# Tuning a nanobody against a STAS/SEC14 domain protein

The surface covered by this nanobody lay on a STAS/SEC14 domain-containing protein from Asticcacaulis. It ran from a set of β-strands across to a helix near the C-terminus, with a leucine-rich patch bordered by charged and polar side chains. All the complexes described here were predicted, and each effect on binding was inferred from those models rather than measured.

Target sequence: MPSELFKLSVDHDLKLISMRLKGSEASAYYVDRMLAGYDGIDAPCLYDWLLDYRQFSGIIEGQDVERLAQHWRDLADGQSAGSKIAVVTDDVLTPARANAFRHLFPKDEIRTFHDLNTALVWLKHIDVGR

Starting nanobody: QVQLQESGGGLVQAGGSLRLSCAASGSISGIFYTGWYRQAPGKQRELLASILGSDWEHYADSVKDRFTISRDNAKNTVYLQINSLKPEDTAVYYCNSLLRLRSGGVGEYWGQGTQVTVSS

The two are predicted to dock like this:
């Protein structure tokens, strides 16, 4: 059952970490698994992120976002080059929530998308529209 | 060079089934992502199903009980099984894939489309 609520996949050649959240468990349940998912990934701060929230109906609480951000900074050793973070969601409130926490990830770019294809194209075509 | 080719469309009576294929060819080392779309005359193209990697599947609500996406890595082919077809499923069906190139990196490709026509 735990694998149905949280899934992680890593593409080392493309430097992409993909995570899918499903259901509405407590925010710490998902964040603990995101943090544990860094095990076995060398220098995860050099990766871009795909967060697939389309089956997620919960909320990631601010204190748990702060835990993610602190862990991210610790792994970067103060030398983050910046990551693209794509959030795929049907929820109309998620873009506002992502924007509210942007200050915790000052070197990273966070965008929300309604469909996986457009998120993946953005993650792989960095110089378009910039 | 690198191409995607759809096949498996055709004319079918309501309640029938088809299996669509999206075959990638050329100097590629694999498929990173495939999405199946359809477009009926006068309507916008809509996403039906997608697969990322080997088992990261997603389905539109309108088709999730009738359509199944799958892949065969040895053939560089992604399939869409479309069951219990209805006249409103009549459309041109397209595949979109992000392909790993032998030269390195990823390229985005669209197939030419295959017509599905469902008669009542």
């Amino acid at each position: 059952m735990p694998s149905e609520l949280f899934k992680l996949s890593v593409d080392h050649d493309l430097k992409l970490i993909s995570m899918r959240l499903k259901g509405s468990e407590a925010s710490a349940y998902y964040v603990d698994r995101m943090l544990a998912g860094y095990d076995g990934i060398d220098a995860p701060c050099l990766y871009d992120w795909l967060l697939d929230y389309r089956q997620f109906s919960g909320i990631i609480e601010g204190q748990d976002v702060e835990r993610l951000a602190q862990h991210w900074r610790d792994l970067a050793d103060g030398q983050s080059a910046g990551s693209k973070i794509a959030v795929v969601t049907d929820d109309v409130l998620t873009p506002a929530r992502a924007n509210a926490f942007r200050h915790l990830f000052p070197k990273d770019e966070i965008r929300t998308f309604h469909d996986l294809n457009t998120a993946l194209v953005w993650l792989k075509h960095i110089d378009v529209g910039r | 060079q690198v191409q995607l080719q759809e096949s498996g469309g055709g004319l079918v009576q309501a309640g029938g089934s088809l299996r669509l294929s999206c075959a990638a060819s050329g100097s590629i080392s694999g498929i990173f992502y495939t999405g199946w779309y359809r477009q009926a005359p006068g309507k916008q193209r809509e996403l039906l199903a997608s697969i990322l990697g080997s088992d990261w599947e997603h389905y539109a609500d309108s088709v999730k009980d009738r359509f199944t996406i799958s892949r065969d890595n040895a053939k560089n082919t992604v399939y869409l099984q479309i069951n219990s077809l209805k006249p409103e499923d009549t459309a041109v069906y397209y595949c979109n894939s992000l392909l790993r190139l032998r030269s390195g990196g990823v390229g985005e490709y669209w197939g030419q489309g295959t017509q599905v026509t469902v008669s009542s």

Residues are numbered sequentially along each chain, without an antibody numbering scheme, and every mutation belongs to the binder. At the outset, CDR1 lay over the target's leucines, CDR2 reached across the strands, and CDR3 met both the helix and the region around target Asp11. Each round was built on the best design so far and compared with it.

## Round 1: Phe32Leu + Leu98Tyr

Phe32 in CDR1 rested against target Leu14, Leu16 and Leu120, and Leu98 in CDR3 also touched Leu120. The double mutation was predicted to weaken binding and was dropped. The variant could not be placed reliably on the target. Shrinking one side chain while enlarging its partner may have spoiled their shared fit over the leucines.

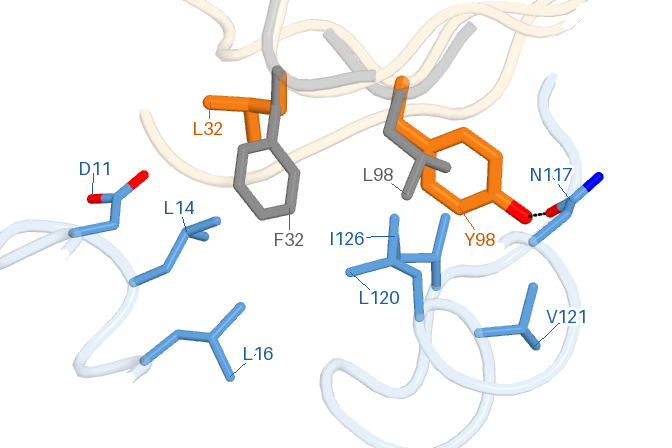
Phe32Leu + Leu98Tyr near target Leu14, Leu16 and Leu120, with old side chains in gray, new ones in orange and target residues in blue. Only one of the repeated predictions is pictured each time, with dashes for its possible hydrogen bonds; some don't hold up in repeat predictions, and the text doesn't count them.

## Round 2: Ser50Val + His58Trp

Both sites were in CDR2, where Ser50 grazed target Leu116 and His58 lay against target Arg54 and hydrogen-bonded to it. Predicted affinity fell, so the starting design stayed. With no dependable model of the complex, one can only suspect that the two larger side chains crowded this edge of the interface.

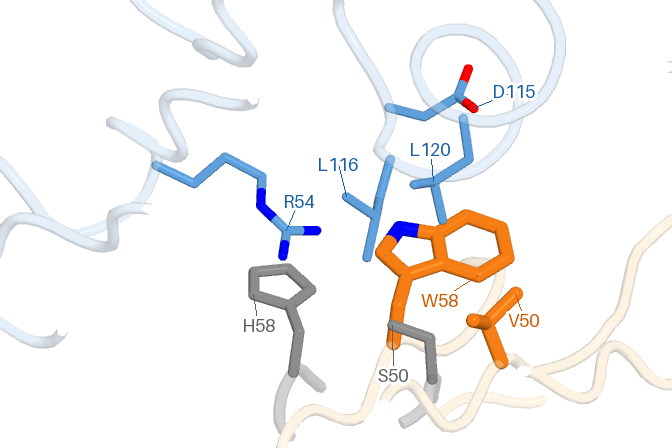
Ser50Val + His58Trp beside target Arg54, Asp115 and Leu116.

## Round 3: Leu52Thr + Glu108Gln

Leu52 in CDR2 contacted target Leu116, while Glu108 in CDR3 leaned on target Val121. This pair was expected to enhance affinity, and it became the best design so far.

Thr52 only brushed Leu116, but Gln108 made a hydrogen bond to target Asn117. CDR2 also rearranged its contacts: binder Ser54 bonded to target Ser9, and binder Glu57 formed a backbone hydrogen bond with target Arg20. Meanwhile, binder Asp55 lost its salt bridge and backbone bond to target Lys7, and binder Trp56 lost its bond to target Asp52. A neutral amide may have suited the helix better than a carboxylate, although this round could not separate the two mutations.

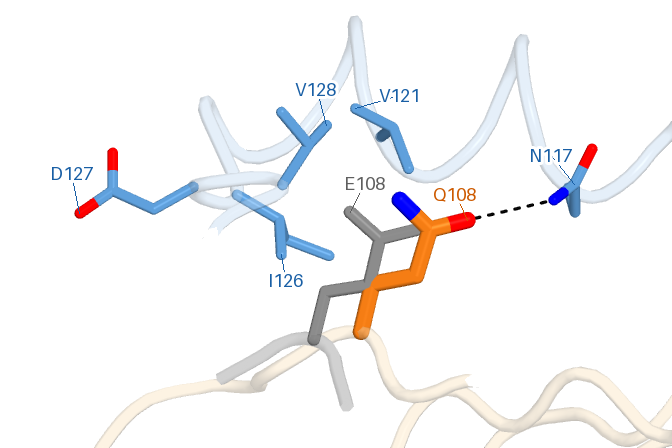
Glu108Gln near target Asn117, Val121 and Asp127.

## Round 4: Asn96Asp + Arg100Met

In CDR3, Asn96 hydrogen-bonded to target Asn117 and Arg100 formed a salt bridge with target Asp11. Replacing both was computed to be highly unfavorable, and neither change was kept. No trustworthy binding mode emerged. Aspartate lacks the amide's hydrogen-bond donor and methionine cannot form a salt bridge, so two polar anchors may have gone at once.

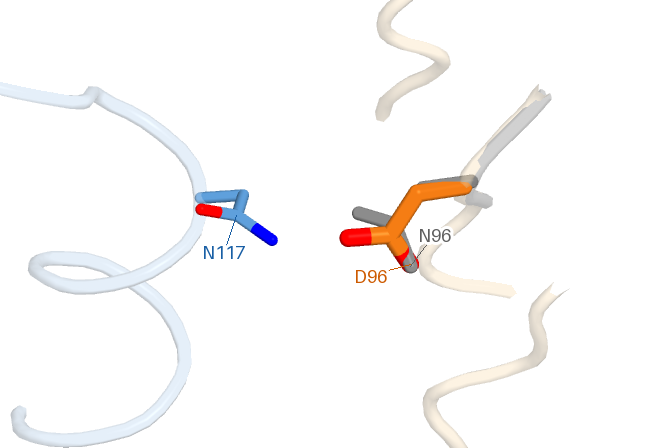
Asn96Asp, overlaid on the earlier design's pose, next to target Asn117.

## Round 5: His58Val + Arg100Lys

His58 now touched target Gln55 as well as bonding to Arg54, and Arg100 still paired with target Asp11. Predicted affinity fell sharply, and the variant was discarded. Its position on the target was uncertain. Lysine preserved the positive charge, which made the loss of the flat ring at 58 a plausible, though unproven, cause.

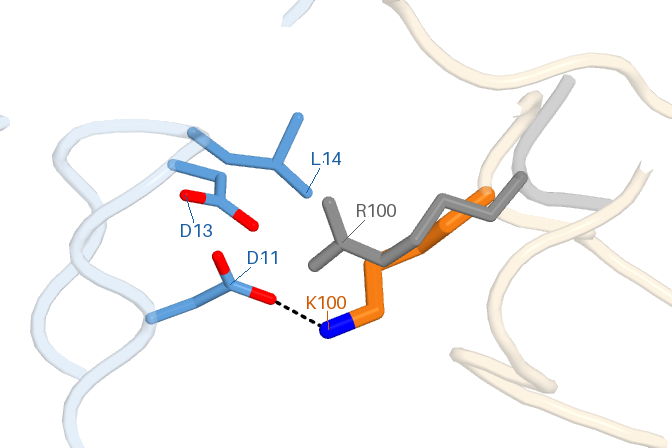
Arg100Lys beside target Asp11, Asp13 and Leu14.

## Round 6: Trp56Phe + Gln108Glu

Trp56 in CDR2 spread across two target strands, covering Lys7 to Ser9 and Ser18 to Arg20, while Gln108 bonded to target Asn117. Together the mutations were predicted to impair binding severely and were set aside. The modelling gave no convincing complex. Either the smaller ring or the restored negative charge could have been responsible.

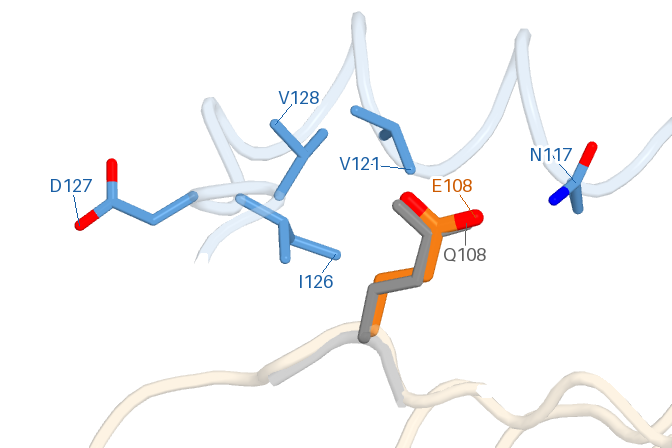
Gln108Glu, superimposed on the earlier design's pose, near target Asn117, Val121 and Asp127.

## Round 7: Tyr33Ile + Ser54Lys

Tyr33 in CDR1 lay along the target helix at Leu116, Asn117 and Leu120, and binder Ser54 hydrogen-bonded to target Ser9. The pair was expected to reduce affinity greatly, leaving the round 3 design in place. No orientation could be assigned with confidence. Isoleucine may have covered the helix poorly, or the long lysine may not have fitted where serine had.

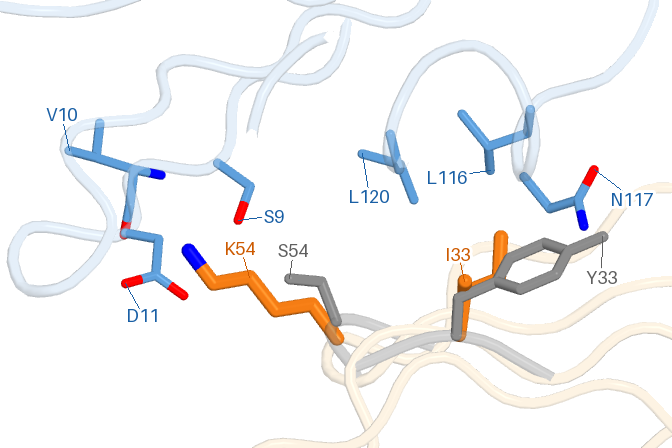
Tyr33Ile + Ser54Lys, laid onto the earlier design's pose, with target Ser9, Leu116, Asn117 and Leu120.

## Round 8: Trp56Phe

This time only Trp56, spanning the target strands from Lys7 to Arg20, was changed. The mutation was predicted to weaken binding substantially, so tryptophan stayed. The complex was again unresolved, suggesting that this version of the binder depended on the broad indole surface.

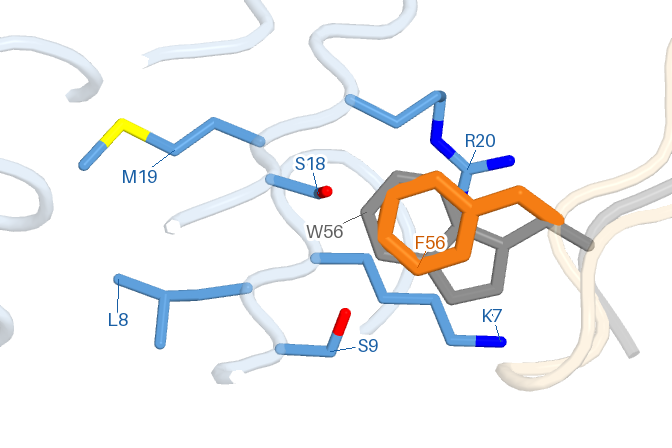
Trp56Phe against target Lys7, Ser9, Ser18 and Arg20.

## Round 9: His58Phe

His58 sat against target Arg54 and Gln55, with a hydrogen bond to the arginine. With phenylalanine there, predicted affinity rose, and the mutation was carried forward.

Phe58 kept contact with both residues but gave up the hydrogen bond, and binder Glu57 lost its backbone bond to target Arg20. Aromatic faces can stack well against arginine, so better packing probably outweighed the lost bonds. As a single mutation, it could take the credit for the gain.

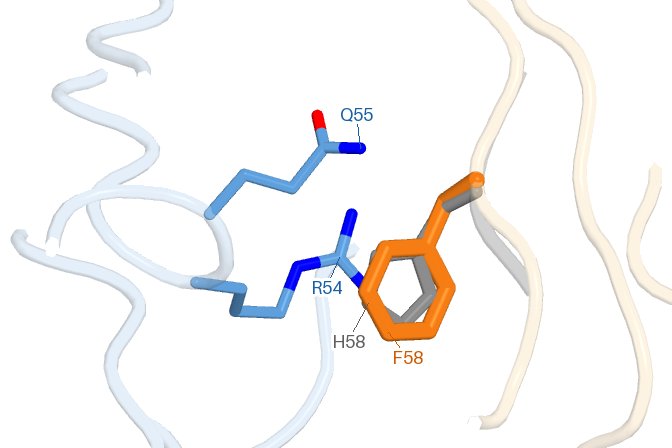
His58Phe alongside target Arg54 and Gln55.

## Round 10: Trp56Phe

With Phe58 installed, Trp56 still covered target Lys7 to Ser9 and Ser18 to Arg20. Its replacement was computed to be unfavorable and was not adopted, though the penalty was smaller than in round 8. Phe56 reached the same target residues, so the contacts alone did not explain the loss. The smaller ring may simply have buried less surface.

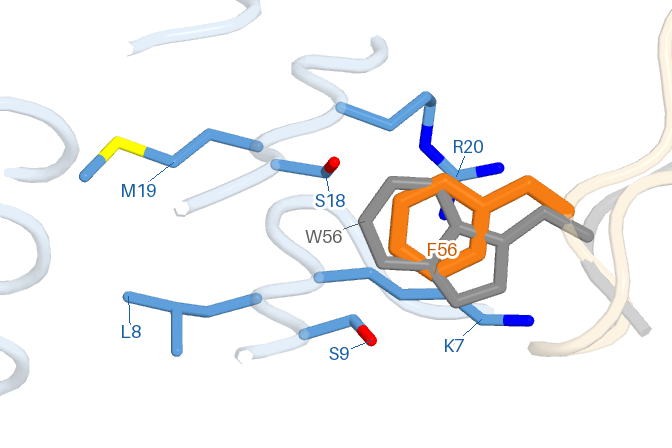
Trp56Phe over the target strands bearing Lys7, Leu8, Met19 and Arg20.

## Round 11: Thr52Leu + Arg100Lys

Thr52 made only glancing contact with target Leu116, while Arg100 bridged to both target Asp11 and Asp13. Predicted affinity was essentially unchanged, and the round 9 design was retained.

Leu52 settled against target Leu116 and Leu120, and Lys100 kept the Asp11 bridge and touched target Leu14, but lost Asp13. Binder Asp55 regained both links to target Lys7 as binder Ser54 released target Ser9. Gains and losses may have cancelled. Lysine was tolerable in this setting, which lent weight to valine as the problem in round 5.

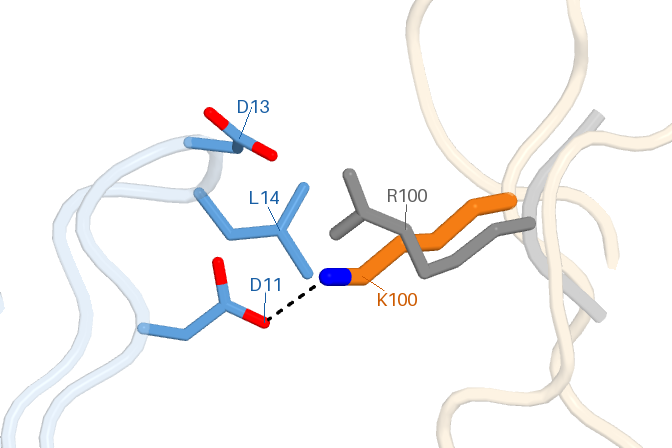
Arg100Lys near target Asp11, Asp13 and Leu14.

## Round 12: Tyr33Asp + Trp56Tyr

Tyr33 covered target Leu116, Asn117 and Leu120, and Trp56 covered the strands. Changing both was expected to reduce affinity steeply, and the pair was rejected. No reliable complex was obtained. A carboxylate against leucines would be costly to bury, and the smaller ring at 56 may have added to the damage.

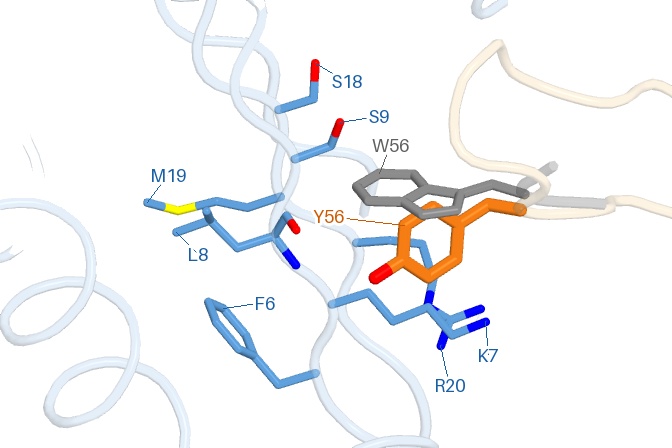
Trp56Tyr, overlaid on the earlier design's pose, beside target Lys7, Ser9, Ser18 and Arg20.

## Round 13: Gln108Glu

In the best design so far, Gln108 shared a backbone-to-backbone hydrogen bond with target Gly129. Returning to glutamate was predicted to impair binding heavily, so glutamine remained.

The variant had no well-defined placement, and a backbone bond could not explain such sensitivity to the side chain. The negative charge was perhaps unwelcome near the end of the target chain. Since the starting design had docked with glutamate, the size of the penalty probably depended on the rest of the binder.

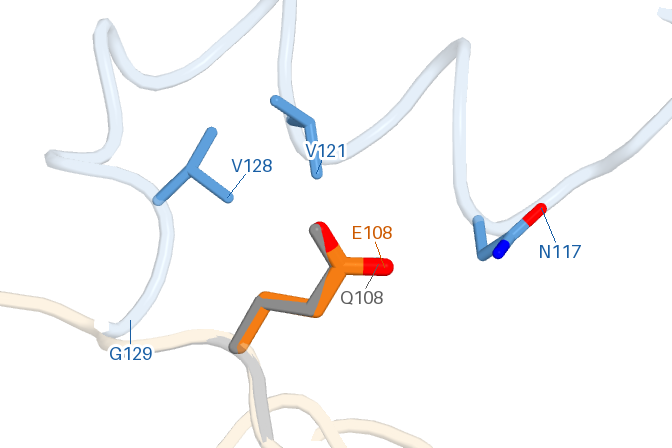
Gln108Glu, superimposed on the earlier design's pose, with target Asn117, Val121 and Gly129.

## Round 14: Ser50Asn + Thr52Leu

Binder Ser50 just reached target Arg54, and Thr52 skimmed target Leu116. These mutations were predicted to strengthen binding, and both passed into the best design so far.

Asn50 hydrogen-bonded to Arg54, while Leu52 lightly touched target Ser18, Leu50, Leu116 and Leu120. Binder Asp55 recovered its salt bridge to target Lys7. Trp56 regained its bond to target Asp52 but left target Leu8, and binder Ser54 lost its bond to target Ser9. The longer amide plausibly gave Arg54 an acceptor to complement Phe58, although Asn50 was not tested alone.

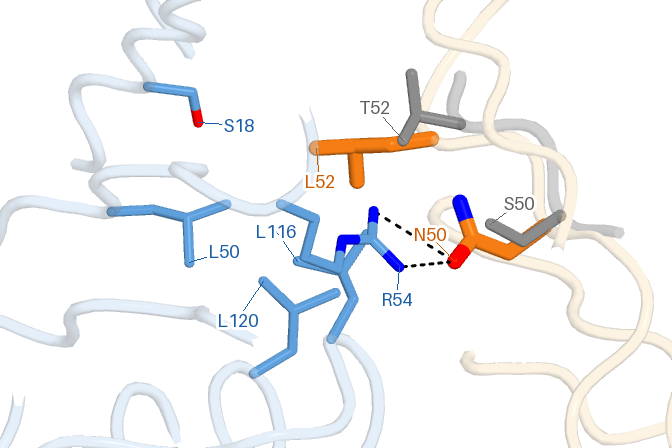
Ser50Asn + Thr52Leu among target Ser18, Leu50, Arg54, Leu116 and Leu120.

## Round 15: Leu52Phe

Leu52 sat loosely among target Ser18, Leu50, Leu116 and Leu120. Phenylalanine was computed to be about neutral, and leucine was kept. The ring made fuller contact with the same residues, so there appeared to be room here, but little reward for filling it.

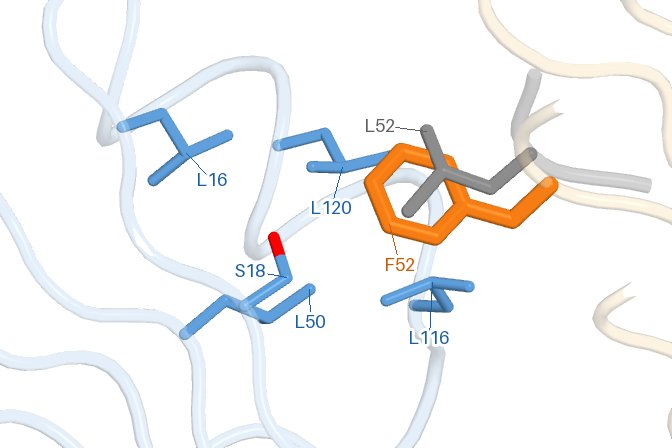
Leu52Phe facing target Ser18, Leu50, Leu116 and Leu120.

## Round 16: Trp56Phe

Trp56 now lay against target Lys7, Ser18, Met19 and Arg20 and hydrogen-bonded to target Asp52. The substitution left predicted affinity about level and was not taken forward.

Phe56 could not make that bond but added contacts with target Leu8 and Ser9. Binder Leu52 moved against target Leu120, while binder Asp55 lost its salt bridge to target Lys7. The penalty for this mutation had thus gone from large to moderate to negligible, perhaps because improvements elsewhere in CDR2 had spread the load.

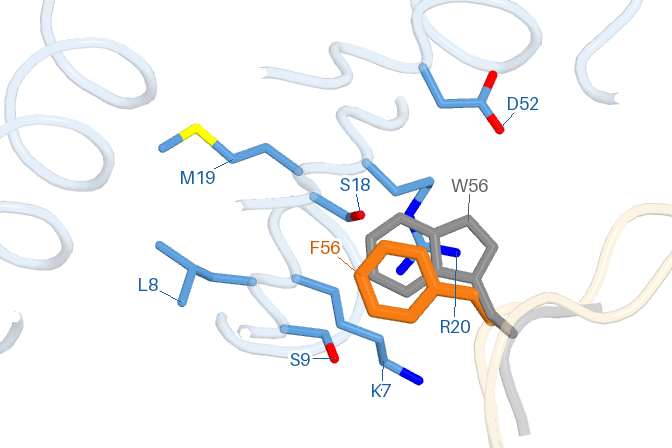
Trp56Phe with target Lys7, Ser18, Arg20 and Asp52.

## Round 17: Tyr33Phe + Leu99Ala

Tyr33 rested on target Leu116, Asn117 and Leu120, whereas Leu99 in CDR3 had no consistent target contact. No appreciable change in affinity was predicted, and the round 14 design stood.

Phe33 preserved the helix contacts and Ala99 likewise found no steady partner, suggesting that the hydroxyl and the leucine were both dispensable. Binder Arg100 gained contact with target Leu14 as binder Val106 lost it, and Phe32 slipped off target Leu120.

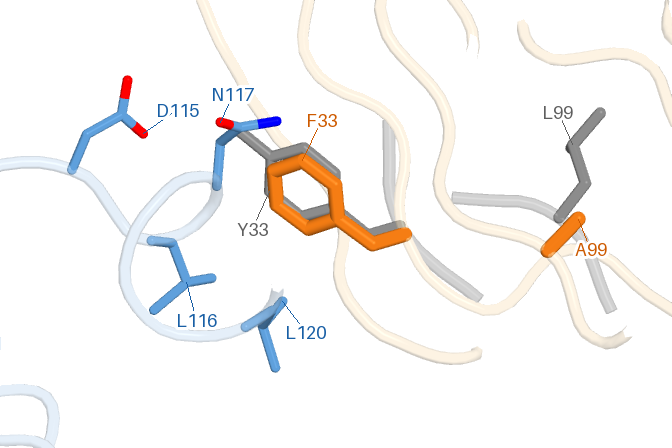
Tyr33Phe + Leu99Ala near target Leu116, Asn117 and Leu120.

## Round 18: Phe32Asp + Phe58Arg

Phe32 touched target Leu14 and Leu120, and Phe58 lay against target Arg54 and Gln55. Predicted affinity dropped markedly, and neither mutation was kept. The model offered no credible docking. An acid on the leucine patch and an arginine facing another arginine were both likely liabilities.

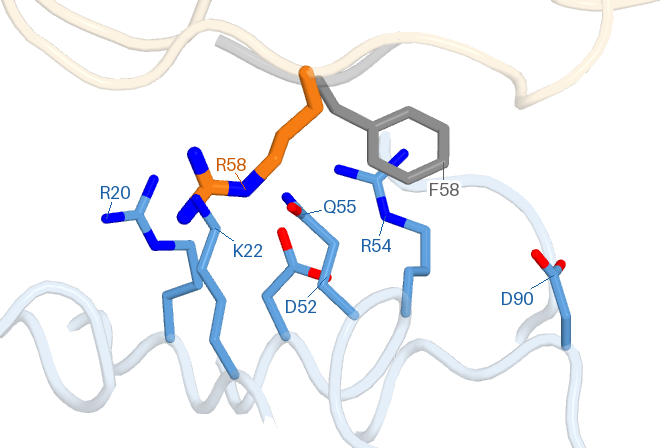
Phe58Arg, laid onto the earlier design's pose, near target Arg20, Asp52, Arg54 and Gln55.

## The resulting design

The best design overall came from round 14 and carried Ser50Asn + His58Phe + Glu108Gln, with position 52 back at its original leucine. It was predicted to bind much more strongly than the start, with a confidently modelled interface.

Final nanobody: QVQLQESGGGLVQAGGSLRLSCAASGSISGIFYTGWYRQAPGKQRELLANILGSDWEFYADSVKDRFTISRDNAKNTVYLQINSLKPEDTAVYYCNSLLRLRSGGVGQYWGQGTQVTVSS

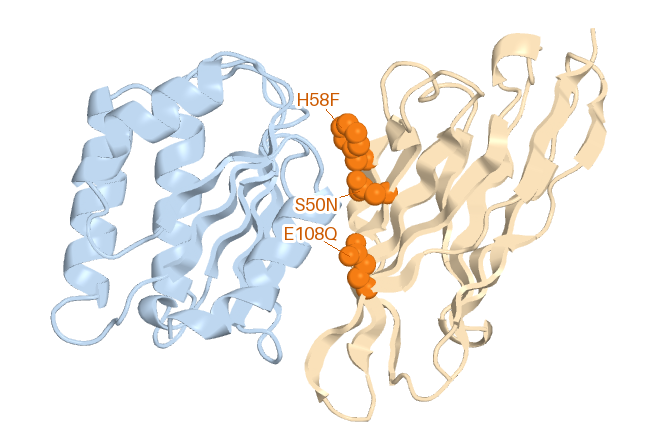
The whole final complex, with the target in pale blue, the binder in pale orange and side chains that differ from the start as orange spheres.

## What this target wants from a binder

The predictions favored hydrophobic cover for target Leu14, Leu116 and Leu120, supplied by binder Phe32, Tyr33, Leu98 and Val106, with phenylalanine apparently serving equally well at 33. On the strands, tryptophan at binder position 56 was the most dependable choice, and phenylalanine matched it only in the most improved background. Target Arg54 was best served by phenylalanine at 58 together with asparagine at 50. Position 52 accepted several side chains.

Around this core, the models favored neutral amides at binder positions 96 and 108 for target Asn117, a positive side chain at 100 for target Asp11, and Asp55 opposite target Lys7. In the final model, framework Tyr37 also bonded to target Asp115 and Val106 made a backbone bond with target Lys124, though neither position was mutated.

The predictions argued most directly against glutamate at 108. Acids at 32, 33 or 96, non-aromatic residues at 32, 33 or 58, lysine at 54 and loss of the charge at 100 also looked risky, as did valine at 50, tryptophan at 58 and tyrosine at 56 or 98, but those warnings rest on paired mutations.